Interviewer: The target is a head decoration protein from Candidatus Lambdaproteobacteria.

Target sequence: MAGTLGIIENTQTHKTLVADSNYGPVLIKQTITAGNYAAGQVLGRLTASGKLTAYDALAANGSELPVAILLQDADASIADQSALVGFAGVYVELNMIGLSAAGKLDLEARGIYFK

Starting minibinder: SPEDERAVQVLERDILRMVRPFVRALKASKGLSKAEKQQKIRDMIAELRRFLDNQKGLSEAVRRERRAHIDEIHARLMAMVN

Computed backbone of the complex, before any changes:
Amino acid sequence: MAGTLGIIENTQTHKTLVADSNYGPVLIKQTITAGNYAAGQVLGRLTASGKLTAYDALAANGSELPVAILLQDADASIADQSALVGFAGVYVELNMIGLSAAGKLDLEARGIYFK
Amino acid sequence: SPEDERAVQVLERDILRMVRPFVRALKASKGLSKAEKQQKIRDMIAELRRFLDNQKGLSEAVRRERRAHIDEIHARLMAMVN
């Protein structure tokens, strides 16, 4: 995980990601690639490799559709990382990173809901 | 308002459904100059703006927010080809 640059700060933020345990979450380790991500990152799946990277609505490589939520920090900026990822379940909307209005609808269609 | 939030969600989805095939086509194109790609982007943005203008019953807050989103898309697409 990338830390703060050149200043000692208390960046420890313990945010609850899973909002409800009545349904899910479905938790699976997945390969994360191509960036340094904090827990809560909305992820898309690269068509070419099946690996997960940041959801980017304007991509054309598969990651333009959100599929999952990163549940552990993962610094995959140099080498791929295995990290716990959440699929179907109910998550805390305010603690997501990169969740857009359209992305929320797409995730709801996949059984990934928000509170 | 909850109606405004829902309108933003639906409009963003509809706008992206128009933009995503365009991005794929632009990335797959061969032999287009940078200027030709930029013109295609301007045409797409004009189409998005017309789509938004044709929506009835939107609050001014929603229209402003959605136009800002279209402006952001414009900047992002131009950065892809510059």

Designer: All the structures and outcomes here are predictions from a structural model, and none is verified by measurement.

Interviewer: Does M44K leave the binder's affinity intact?

Designer: Yes, predicted affinity is about the same. Neither methionine nor lysine at this position in the binder's second helix keeps contact with the target. Elsewhere, binder Arg20 stops packing against target Glu64, at no apparent cost. The starting design remains the template.

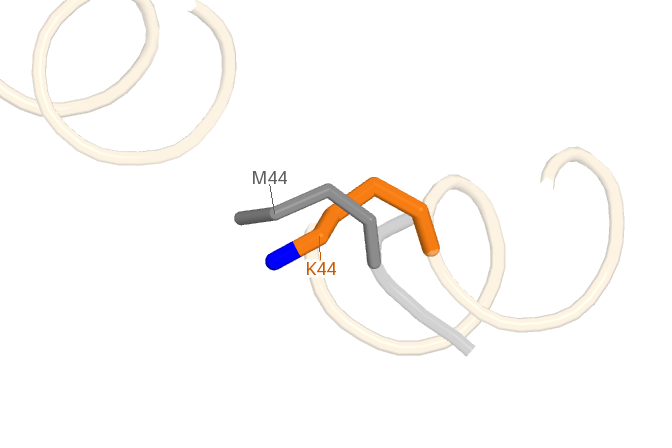
The binder's M44K site, with no target residue close enough to draw; close-ups show old side chains in gray, new ones in orange and target residues in blue. Only one of the repeated predictions is pictured each time, with dashes for its possible hydrogen bonds; only those that persist from model to model count as bonds in the text.

Interviewer: Is R13K expected to enhance or reduce affinity?

Designer: It is expected to enhance it. In the binder's first helix, Arg13 rests against target Leu105. Lysine keeps that contact, adds packing against Ala102 and forms a salt bridge with Asp106, while binder Arg20 gives up its own bridge to Asp106 and its packing on Glu64. The slimmer lysine probably fits this target helix better. This mutant becomes the template.

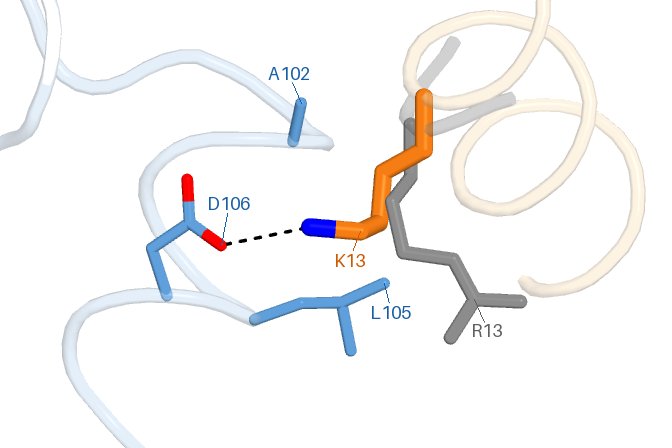
R13K beside target Ala102, Leu105 and Asp106.

Interviewer: Does the E5P/V23M/R24Y/K27R mutant hold onto the target as well as the template?

Designer: No, it is predicted to hold on less well. All the mutations lie in the first helix. Met23 and Tyr24 turn glancing contacts into packing against target Leu58 and Ala60 respectively, while Arg27 only grazes that loop. But Pro5 loses Glu5's salt bridge to target Lys104, and proline can disturb a helix. Those costs may outweigh the packing, though no single mutation can be blamed.

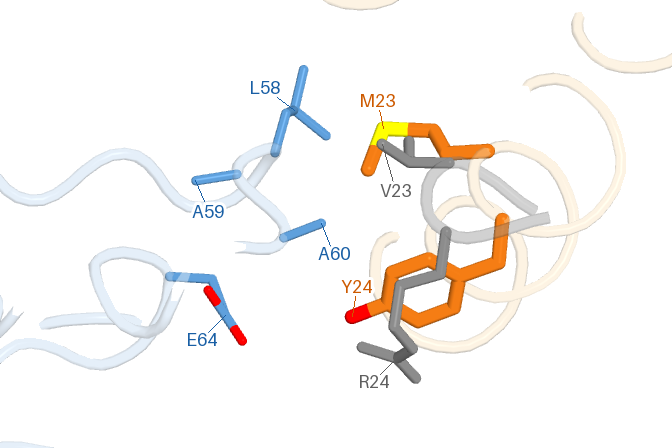
R24Y and V23M near target Leu58, Ala59, Ala60 and Glu64.

Interviewer: Does Q9Y/L16Y/V23Y/K27M leave affinity intact?

Designer: No, predicted affinity drops sharply, and the model finds no reliable binding arrangement. In the template, binder Gln9 lies against target Ala101 and Leu105, Leu16 sits on Ala57, and Val23 and Lys27 skim Leu58 and Ala60. Bulky tyrosines may crowd this face of the helix, but their effects cannot be separated.

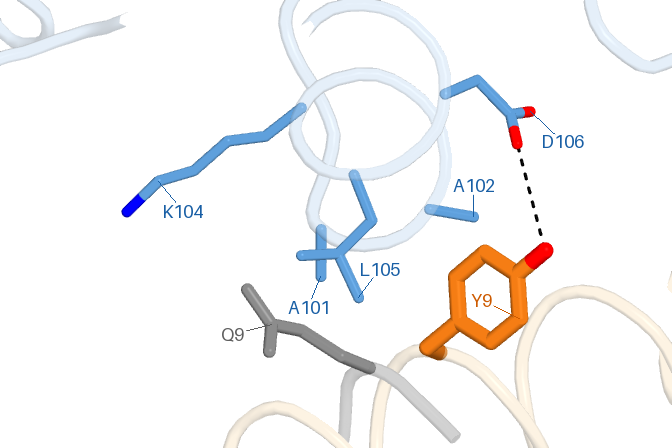
Q9Y with target Ala101, Ala102, Lys104, Leu105 and Asp106.

Interviewer: Would you expect L16F/R20H/V23M/R76M to enhance or reduce affinity?

Designer: I expect a large reduction, as no convincing complex emerges. The template's Arg20 hydrogen-bonds to the backbone of target Ala57 and Glu64. Its Arg76, in the third helix, forms a salt bridge with target Asp56 and packs against Leu58. Histidine has less reach and methionine no charge, so both anchors are plausibly lost, though the larger residues at 16 and 23 could also contribute.

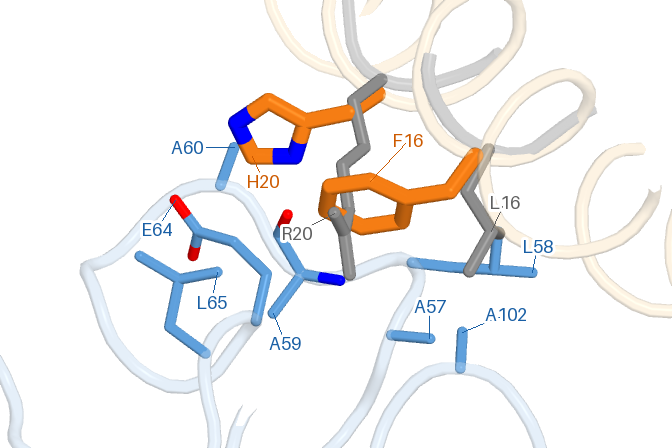
R20H and L16F, laid onto the template's pose, with target Ala57, Leu58, Glu64 and neighbors.

Interviewer: Does the E12S mutant still grip the target as well as before?

Designer: No, its predicted grip is far weaker, and its position on the target becomes uncertain. Binder Glu12 hydrogen-bonds to target Ser100 and the backbone of Ala101 and Ala102, and packs against both alanines. They begin a helix, where exposed backbone NH groups suit a negative carboxylate. Serine presumably lacks both the reach and the charge.

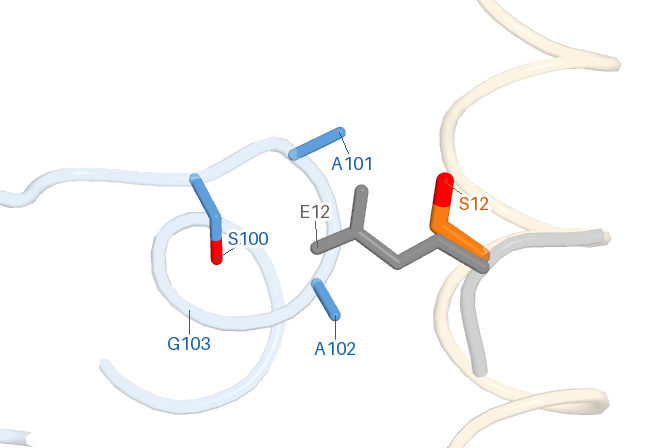
E12S beside target Ser100, Ala101, Ala102 and Gly103.

Interviewer: Does affinity survive Q9E intact?

Designer: No, computed affinity drops. Glutamate packs against target Ala101 and Leu105 as glutamine does, but binder Glu12 loses its hydrogen bond to the Ala101 backbone. Another negative charge one helical turn away may push Glu12 out of position.

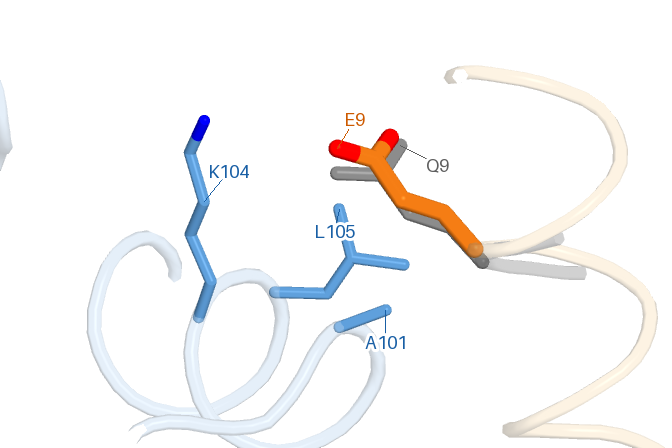
Q9E near target Ala101, Lys104 and Leu105.

Interviewer: Is K27D expected to be affinity-enhancing or affinity-reducing?

Designer: It is expected to be reducing. Binder Lys27 just brushes target Ala60, and aspartate makes no lasting contact, although binder Arg20 regains its packing on Glu64. These small shifts hardly explain the result. Negative charge may be unwelcome near a target loop that already carries Asp56 and Glu64.

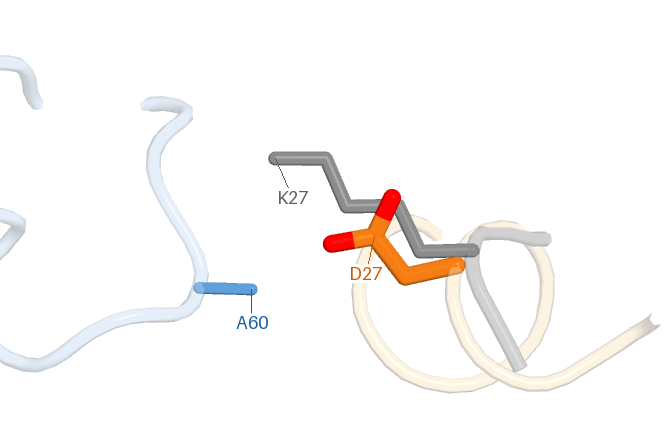
K27D near target Ala60.

Interviewer: Does the E5I mutant hold on as well as the template?

Designer: No, it holds on less well in the model. Binder Glu5 forms a salt bridge with target Lys104, while uncharged isoleucine finds no steady partner. Proline loses the same bridge in the earlier combination, which fits the idea that the charge helps.

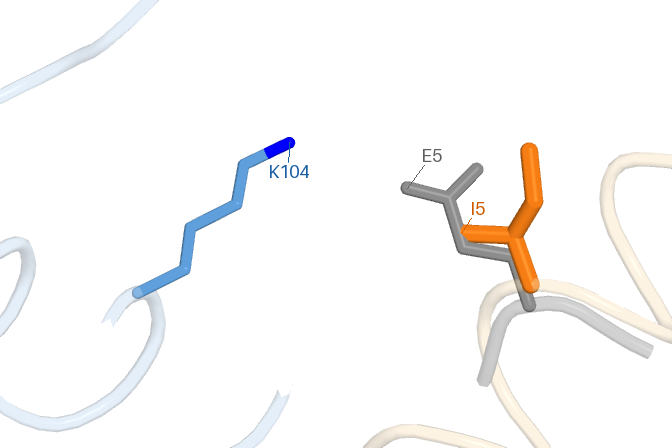
E5I beside target Lys104.

Interviewer: Does H74Y leave affinity intact?

Designer: Yes, predicted affinity is essentially unchanged. Position 74 is in the binder's third helix, and neither ring engages the target. The template keeps histidine.

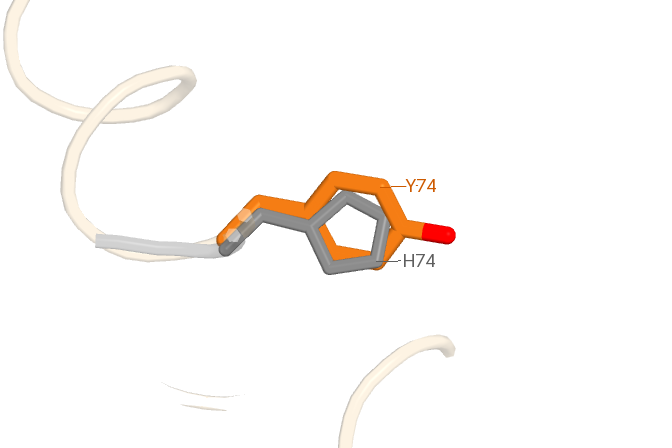
The H74Y site, with no target residue close enough to draw.

Interviewer: Should V23I enhance or reduce affinity?

Designer: It is expected to enhance it greatly. Binder Val23 scarcely reaches target Leu58, whereas isoleucine, one carbon larger, packs against it. That probably closes a hydrophobic gap while keeping valine's branched shape. Methionine also reaches Leu58, but appears only in combinations that fare worse, so its own effect is unknown. V23I joins R13K in the template.

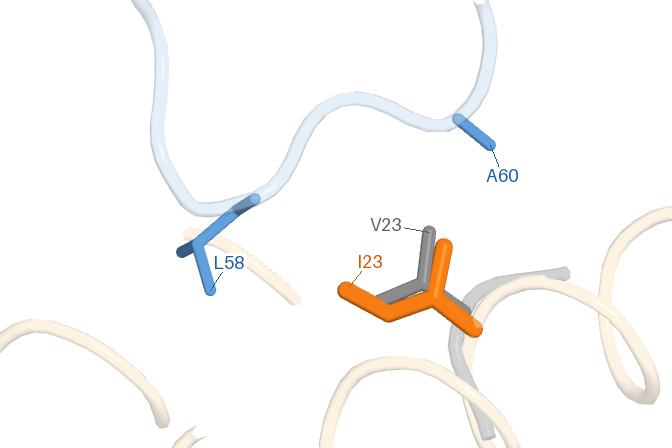
V23I with target Leu58 and Ala60.

Interviewer: Does E12T/V19G/I23V/K27F hold onto the target as well as this template?

Designer: No, it is predicted to hold on far less well, with no dependable placement. Threonine replaces the binder's hydrogen-bonding Glu12, and valine undoes the extension toward target Leu58. Glycine removes Val19's light touch on Leu58 and may loosen the helix, while phenylalanine puts a ring where Lys27 skims target Ala60. Given E12S, losing Glu12 could be enough, but this mutant doesn't isolate it.

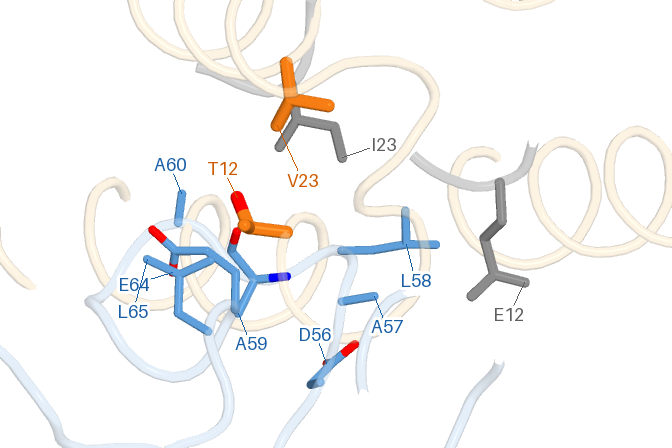
E12T and I23V, laid onto the template's pose, with target Asp56, Ala57, Leu58, Glu64 and neighbors.

Interviewer: Does E12Q/V19T/R20Q/I23D preserve affinity?

Designer: No, predicted affinity falls steeply, and the model cannot settle on a complex. The glutamines remove the charges of binder Glu12 and Arg20, both of which hydrogen-bond to the target's backbone. Threonine and aspartate put polar groups where Val19 and Ile23 face the oily target Leu58. Any of these could contribute.

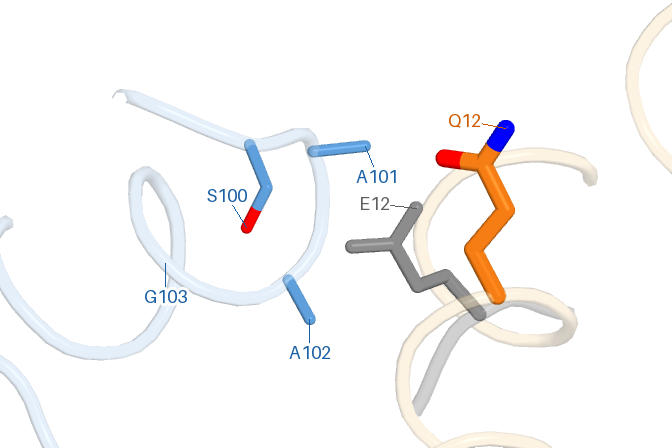
E12Q, laid onto the template's pose, with target Ser100, Ala101, Ala102 and Gly103.

Interviewer: Is P2Q/V10I/S29A/H69Y expected to enhance or reduce affinity?

Designer: It is expected to enhance it. Binder positions 2 and 10 are in the first helix, 29 is in a loop and 69 is in the third helix. None keeps contact with the target before or after, so contacts don't explain the gain. The binder's own fold may be steadier, but no individual mutation can take credit. All four enter the template.

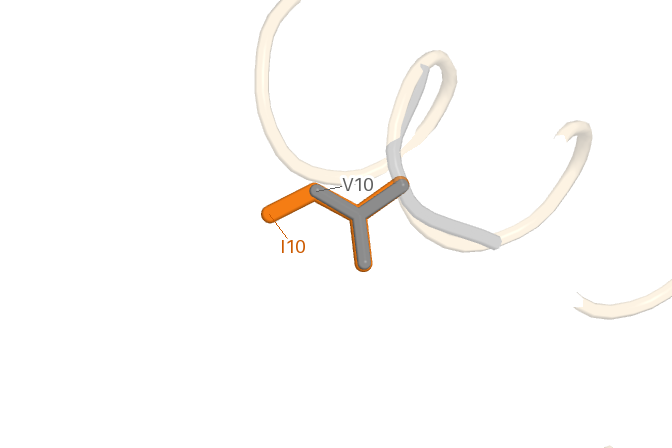
The V10I site, with no target residue close enough to draw.

Interviewer: Does the I41V mutant still hold on as well as before?

Designer: Yes, about as well, according to the prediction. It trims a carbon from a side chain in the binder's second helix, and neither residue has a steady target contact. Ile41 stays in the template.

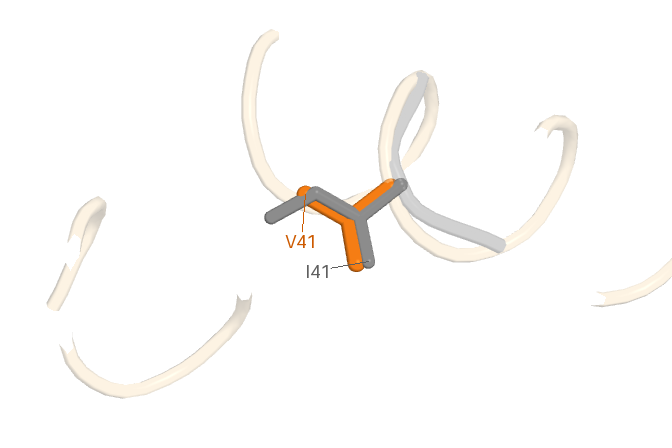
The I41V site, with no target residue close enough to draw.

Interviewer: Does E12F leave affinity intact?

Designer: No, predicted affinity drops drastically, and no trustworthy bound structure remains. Phenylalanine's ring cannot reproduce binder Glu12's hydrogen bonds to target Ser100, Ala101 and Ala102. Since small serine and large phenylalanine fare alike, the site seems to need a suitably placed carboxylate more than mere bulk.

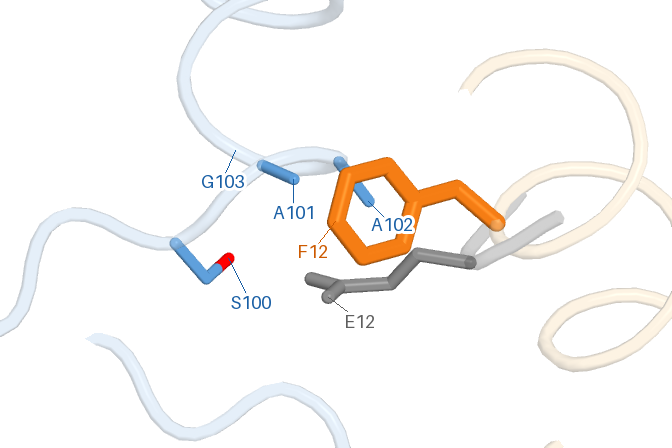
E12F, laid onto the template's pose, with target Ser100, Ala101, Ala102 and Gly103.

Interviewer: Which design comes out best overall?

Designer: The template carrying P2Q/V10I/R13K/V23I/S29A/H69Y. It has a confidently modelled interface and is predicted to bind far better than the starting design.

Final sequence: SQEDERAVQILEKDILRMVRPFIRALKAAKGLSKAEKQQKIRDMIAELRRFLDNQKGLSEAVRRERRAYIDEIHARLMAMVN

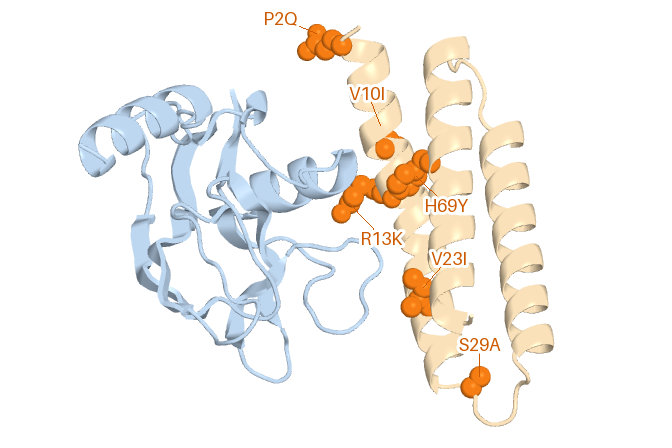
The final complex, with the target in pale blue, the binder in pale orange and side chains that differ from the start as orange spheres.

Interviewer: What does this target want from a binder?

Designer: The predictions favor a helix that spans two patches. At the target helix beginning after Ser100, they favor glutamate at binder position 12 for hydrogen bonds, neutral Gln9 against Ala101 and Leu105, and Lys13 for packing and a salt bridge to Asp106. Glutamate at 5 also seems useful, although its bridge to target Lys104 is not a steady feature of the final model.

At the target loop, they favor hydrophobic side chains of moderate size, with binder Leu16 on Ala57 and Ile23 on Leu58. Around these sit the binder's arginines: Arg20 bonds to the target backbone, Arg24 pairs with Glu64, and Arg76 pairs with Asp56 while packing against Leu58. Leu16 and these arginines are changed only in combinations, so their individual importance is less certain.

The predictions argue against replacing Glu12, adding negative charge at 9 or 27, and probably against crowding the binding face with aromatic rings. The clearest modelled gains come from modest swaps that improve the fit while keeping a side chain's character.